The target is a zinc-binding domain-containing protein from Sphingomonadaceae.

Target sequence: MRYDRGGGQHPTSLFEAAAFQYSLEVRCPTCRHRVVFDAHALWWLFERKGWDARLSAVAKRLRCLPCSHHRQGASAARPIIALVRATPTSTSLPLPPARDWKRAVNRFR

Starting nanobody, numbered sequentially along the chain: EVQLVESGGGLVQAGGSLRLSCVASGITVSDSILAWYRQPPGNERDWVATIFRGRTAYADSVKGRFTVSRDNAKNTLYLQMNSLEPEDTATYYCWDKIDNIWGQGTLVTVSS

Modelled complex:
Amino acid sequence: MRYDRGGGQHPTSLFEAAAFQYSLEVRCPTCRHRVVFDAHALWWLFERKGWDARLSAVAKRLRCLPCSHHRQGASAARPIIALVRATPTSTSLPLPPARDWKRAVNRFR
Amino acid sequence: EVQLVESGGGLVQAGGSLRLSCVASGITVSDSILAWYRQPPGNERDWVATIFRGRTAYADSVKGRFTVSRDNAKNTLYLQMNSLEPEDTATYYCWDKIDNIWGQGTLVTVSS
Repeated sequence: MRYDRGGGQHPTSLFEAAAFQYSLEVRCPTCRHRVVFDAHALWWLFERKGWDARLSAVAKRLRCLPCSHHRQGASAARPIIALVRATPTSTSLPLPPARDWKRAVNRFR
Repeated sequence: EVQLVESGGGLVQAGGSLRLSCVASGITVSDSILAWYRQPPGNERDWVATIFRGRTAYADSVKGRFTVSRDNAKNTLYLQMNSLEPEDTATYYCWDKIDNIWGQGTLVTVSS
């Protein structure tokens, strides 16, 4: 978490984004494709894969599907990640089971 | 069984202050993700603030004016509201994210 001018903190990981009621907006800078992910679902994907879930590392694991359809490796630009409060536009990723989410909450420092 | 009970709402003049309380039972506030939401008359519930493990986050509209805190010994969540504006008029709810339990709400009316 990072502090801001109002004394509040900003999430720095997928887990923190989920815990603090954010969603993740992912935007392709090449084709302008935009998707909003539920942070719990994205966290659960990264947890299952063992991937680095810091927000600074999340973009490395995401691909732009429209650009992928044109050709292999067509999108060279990193997706732009933003924390938003908008309703998710993607429902393709499963939410974590309640037990796994509660276990992660109990482990968080 | 998880229960959350808000109190401390009332009528206050613009520029004034109020402290809301949310007394929890069936959970330990220090172990939970707790939030304040508000519902202005005729509008949707809006997120206000979240506290988890001593970390806090605030909606832009309340940053610098509102402070969320907890008292672990009393198992109580607080919302200190300063420099109140008429736009802060709403029913305020506390929410336990882990169990998805809401309190009944407490009404805050800010008069100009």

Every structure here, and every gain, loss or tie, is computed rather than measured.

What happens when the binder's Arg53, in CDR2, changes to Phe?

Prediction: The variant ranks far lower than the starting design. Arg53 hydrogen bonds to the backbone of the target's Val105 and Phe108, and with Phe the complex cannot be modelled reliably. A phenyl ring has no donor to offer those backbone groups, which probably explains the drop.

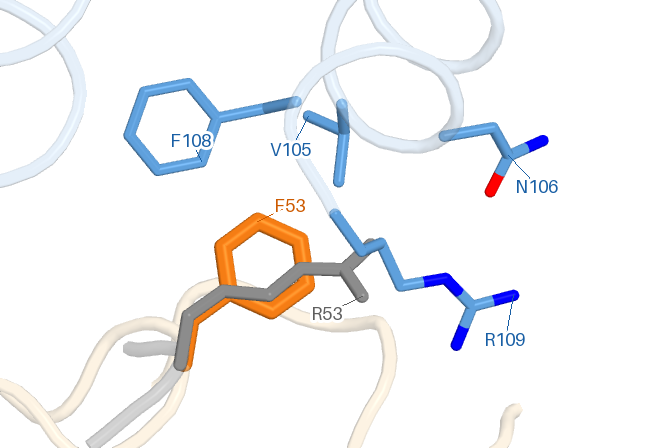
Arg53 to Phe near the target's Val105 and Phe108, with the old side chain gray, the new one orange and target residues blue. In every panel, a dashed line is a polar contact in that particular model; the text follows the consensus of the predictions, so the two can differ.

How does Ile33 to Asn, in CDR1, fare?

Prediction: It ranks about the same, so Ile stays. Ile33 rests against the target's Ala19 and Val105. Asn gives up Val105, touches Trp101, and hydrogen bonds to Gln21, His40 and the Ala19 backbone. The binder's contacts around Gln21 also reshuffle, with Tyr37 gaining a hydrogen bond and Thr50 losing one. The gains and losses seem to cancel.

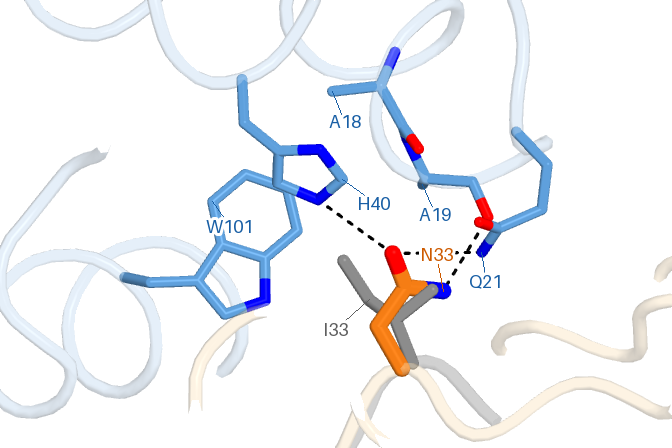
Ile33 to Asn near the target's Ala19, Gln21, His40 and Trp101, with the old binder laid onto the new pose.

What does Arg55 to Leu do in CDR2?

Prediction: This ranks higher and becomes the working design. Arg55 touches the target's Met1, Gln9 and Phe108, forms a salt bridge with Glu16 and hydrogen bonds to the Arg109 backbone. Leu drops the polar links and settles among Met1, Phe20 and Phe108. The binder also gains hydrogen bonds from Trp47 to Gln21, and from the backbones of Thr56 and Tyr58 to Tyr3 and Gln9, respectively. A snug fit in this greasy patch appears to outweigh the salt bridge.

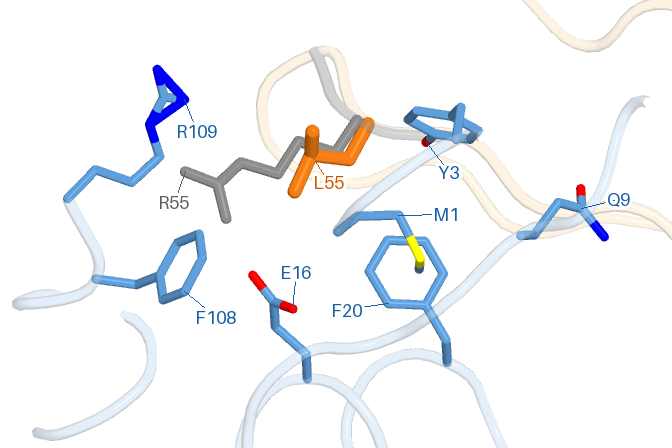
Arg55 to Leu among the target's Met1, Glu16, Phe20 and Phe108.

Back in CDR1, what comes of Asp31 to Gln?

Prediction: The ranking holds level, and Asp stays. Either side chain only grazes the target's Val105, so removing the charge has little to act on. The binder's Arg53 picks up a hydrogen bond to the Phe108 backbone, as in the starting design, without apparent benefit.

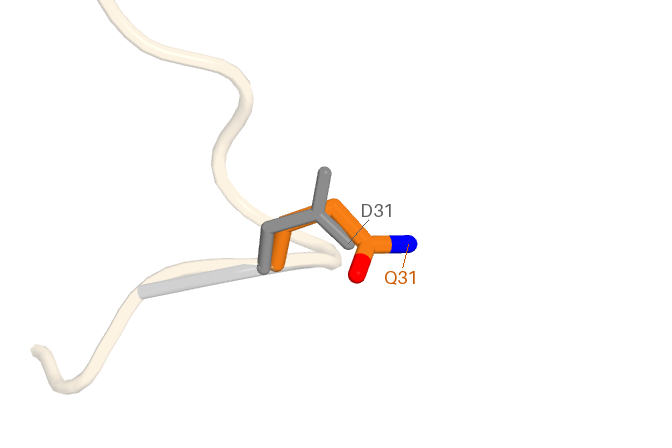
Asp31 to Gln, with no target residue close enough to draw.

How does the design respond to Ile98 to Phe in CDR3?

Prediction: It ranks far lower. Ile98 lies against Lys102 and Val105 on a target helix, while the Phe variant has no dependable placement on the target. The larger, rigid ring may not fit against that helix.

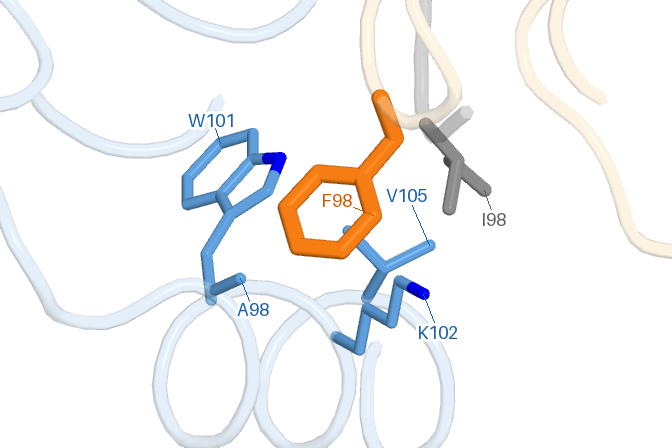
Ile98 to Phe near the target's Trp101, Lys102 and Val105, with the variant laid onto the earlier design's pose.

What is the effect of Leu55 to Gly?

Prediction: Gly ranks far below the working design, and how it would bind is uncertain. Removing the side chain leaves nothing to fill the space between the target's Met1, Phe20 and Phe108. Gly may also make the loop more flexible.

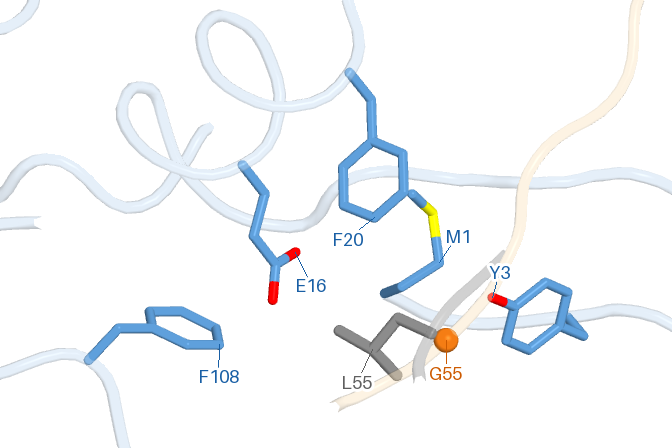
Leu55 to Gly near the target's Met1, Phe20 and Phe108, with the variant laid onto the earlier design's pose.

Where does Asp31 to Leu land?

Prediction: It ties with the working design and is set aside. Like Asp and Gln, Leu merely brushes the target's Val105, and a new contact from the binder's Lys63 to Gln9 brings no clear gain. Charged, polar and nonpolar residues all serve alike at this edge position.

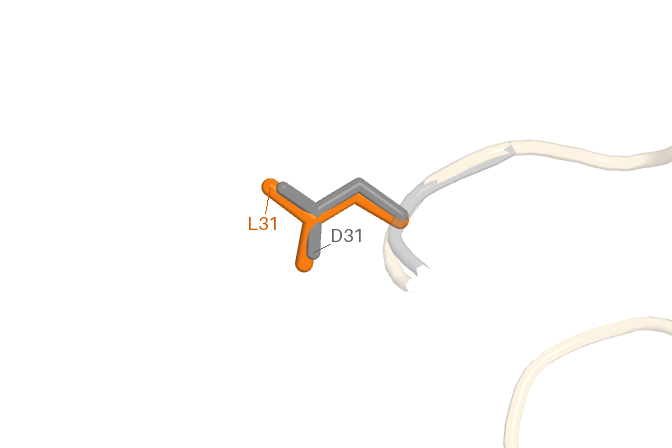
Asp31 to Leu, with no target residue near enough to show.

And Leu55 to Glu?

Prediction: The design ranks far lower. Leu's contacts with the target's Met1, Phe20 and Phe108 give way to a complex too uncertain to interpret. Glu would bring a negative charge into a nonpolar patch beside the target's Glu16, a likely mismatch that the positive Arg avoided.

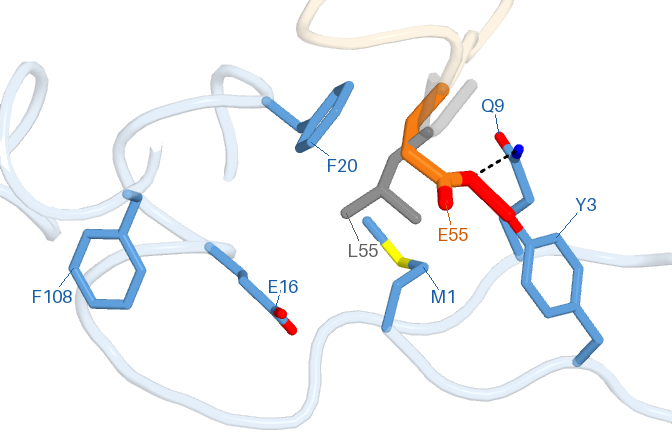
Leu55 to Glu near the target's Met1, Glu16, Phe20 and Phe108.

One position along CDR2, what does Thr56 to Tyr bring?

Prediction: Tyr ranks higher and joins the working design. Thr56 holds the target's Tyr3 through a backbone hydrogen bond alone. Tyr keeps that bond and also leans on Tyr3, while the binder's Lys63 gains a contact with Gln9. The ring probably helps by covering strand surface that Thr cannot reach.

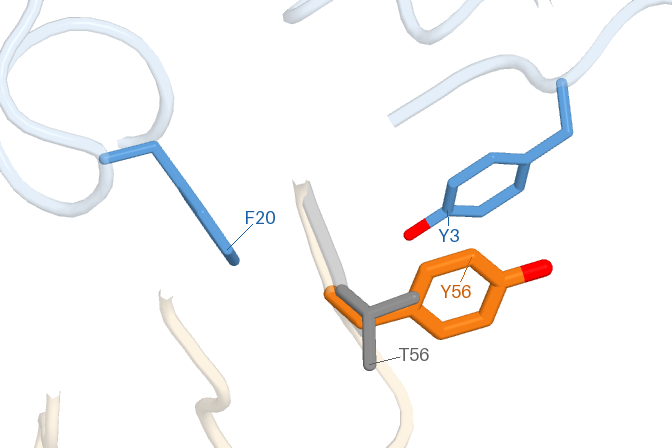
Thr56 to Tyr, with the target's Tyr3 and Phe20.

How does its neighbour take Ala57 to Leu?

Prediction: This substitution ranks far lower. Ala57 sits against the target's Phe20, and Leu additionally reaches Met1, Gln9 and Tyr22. However, the binder's Tyr56 loses its hold on Tyr3 and bonds to Gln9 through its backbone instead, while Tyr58 loses its own bond to Gln9. The extra bulk seems to push this stretch out of alignment, so more contacts make a poorer fit.

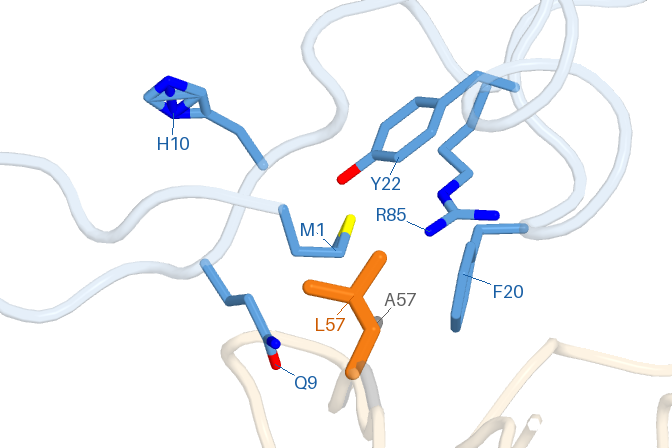
Ala57 to Leu among the target's Met1, Gln9, Phe20 and Tyr22.

What happens with Leu55 to Ile?

Prediction: Ile ranks far lower, and no trustworthy binding arrangement emerges. It matches Leu in size and greasiness but branches closer to the backbone. That shape may crowd the loop or fit poorly among the target's Met1, Phe20 and Phe108, suggesting that hydrophobicity alone is not enough.

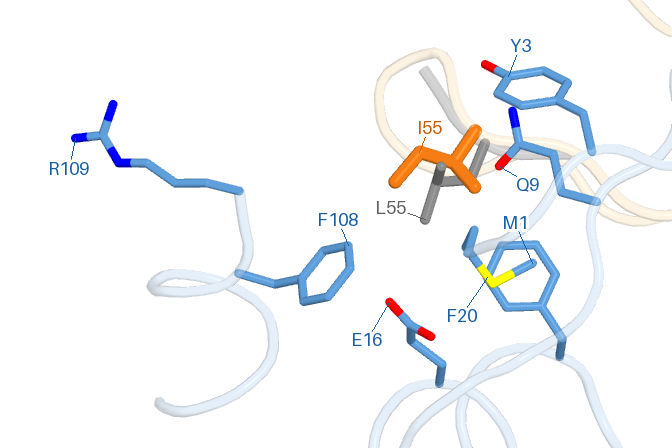
Leu55 to Ile near the target's Met1, Phe20 and Phe108.

What does Tyr58 to Met, also in CDR2, change?

Prediction: The ranking is essentially unchanged, and Tyr stays. Both residues hydrogen bond to the target's Gln9 through their backbone, a link that does not need the ring.

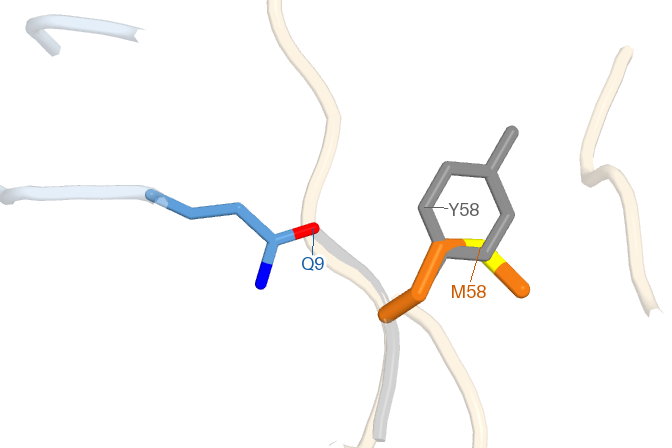
Tyr58 to Met beside the target's Gln9.

In CDR3, how does Ile98 to Leu compare?

Prediction: The two rank about equally, so Ile remains. Leu preserves the contacts with the target's Lys102 and Val105. Elsewhere, the binder's Lys97 loses its packing against His40 and Arg53 comes near the like-charged Arg109, at no evident cost. Given the result for Phe, this site seems to suit a medium aliphatic side chain.

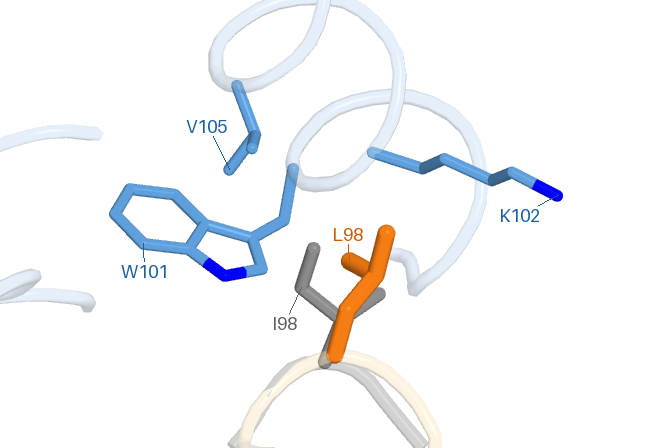
Ile98 to Leu beside the target's Trp101, Lys102 and Val105.

Next door, what follows from Lys97 to Gln?

Prediction: The variant ranks higher, and Gln is carried into the working design. Lys97 touches the target's Ala19 and His40, and hydrogen bonds to His40 and the Ala18 backbone. Gln lets go of His40, keeps the Ala18 bond, and adds hydrogen bonds to the Ala19 backbone and Trp101. Its neutral amide can both donate and accept, which may suit this pocket better than a donor-only charge.

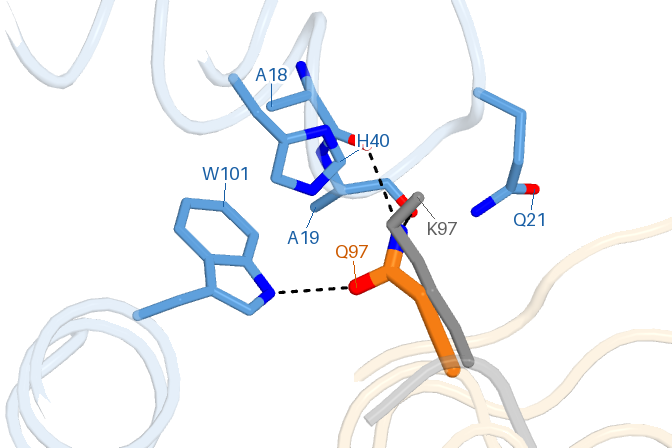
Lys97 to Gln among the target's Ala18, Ala19, His40 and Trp101.

What about Tyr58 to Phe?

Prediction: It ranks on a par with the working design, which keeps Tyr. The backbone hydrogen bond to the target's Gln9 survives, as it did with Met, so the hydroxyl looks dispensable.

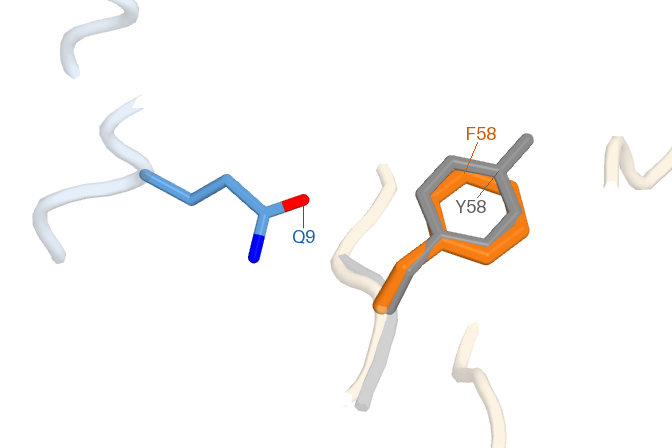
Tyr58 to Phe beside the target's Gln9.

How does Leu55 to Arg, restoring the starting residue, fare now?

Prediction: Arg ranks lower, so Leu stays. It keeps Leu's contacts with the target's Met1, Phe20 and Phe108, adds Gln9, and bonds to the Arg109 backbone, though the Glu16 salt bridge does not return. Meanwhile the binder loses hydrogen bonds from Tyr56 to Tyr3, Tyr58 to Gln9 and Lys63 to the Gly7 backbone. Arg's long stem can apparently cover the patch, but at the expense of its neighbours' grip.

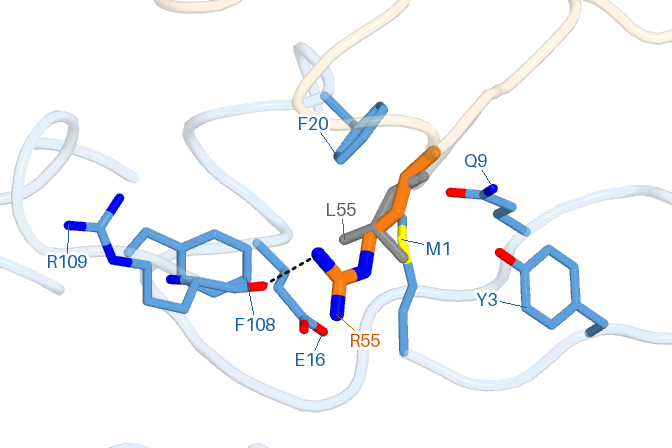
Leu55 to Arg among the target's Met1, Gln9, Phe20, Phe108 and Arg109.

What does Thr50 to Asp do at the base of CDR2?

Prediction: Asp ranks far lower and is dropped. Thr50 touches the target's Phe20 and hydrogen bonds to Gln21, whereas Asp keeps only Phe20. The binder's Trp47 also loses its bond to Gln21, and Lys63 leaves Gly7 and Gln9. A new bond from Gln97 to His40 does not compensate. Burying a charge beside Phe20 while leaving Gln21 short of partners is the likely cost.

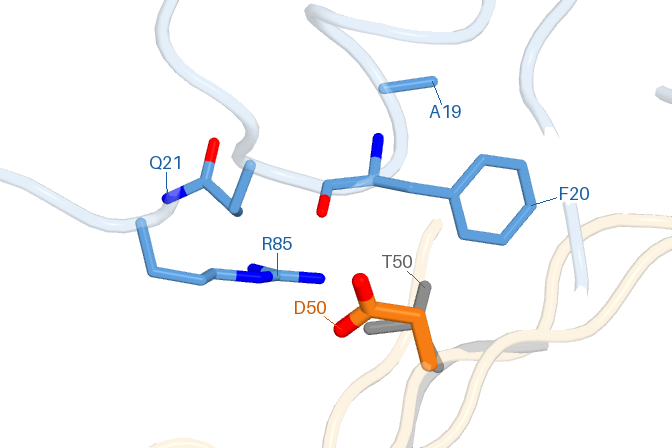
Thr50 to Asp near the target's Phe20 and Gln21.

The best design overall combines Arg55 to Leu, Thr56 to Tyr and Lys97 to Gln. It ranks far higher than the starting nanobody, and its interface is predicted with confidence.

Final sequence: EVQLVESGGGLVQAGGSLRLSCVASGITVSDSILAWYRQPPGNERDWVATIFRGLYAYADSVKGRFTVSRDNAKNTLYLQMNSLEPEDTATYYCWDQIDNIWGQGTLVTVSS

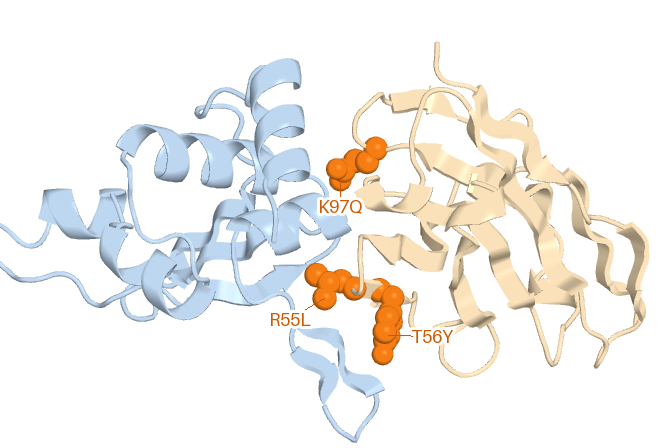
The final complex, with the target pale blue, the binder pale orange and the side chains that differ from the start as orange spheres.

For this target, the predictions favor a closely fitted nonpolar core, supplied mostly by CDR2. The binder's Phe52, never varied here, meets the target's Phe15, Phe20, Val105 and Phe108. Beside it, position 55 does best with Leu, position 57 with the small Ala, and position 56 with a Tyr ring against the target's Tyr3. Ile or Leu at 98 covers the target's Lys102 and Val105.

Around that core, they favor well-placed hydrogen bonds: the binder's Arg53 to the Val105 and Phe108 backbone, Thr50 and Trp47 to Gln21, and Gln97 to Trp101 and the Ala18 and Ala19 backbone. Position 58 contributes through its backbone and accepts Tyr, Phe or Met, position 33 takes Ile or Asn, and position 31 tolerates everything tried.

The predictions weigh against acidic residues at binder positions 50 and 55, Phe at 53 or 98, extra bulk at 57, and Gly, Ile or, less severely, Arg at 55. Added contacts appear worthwhile only when the backbone bonds to the target's Tyr3 and Gln9 stay in place.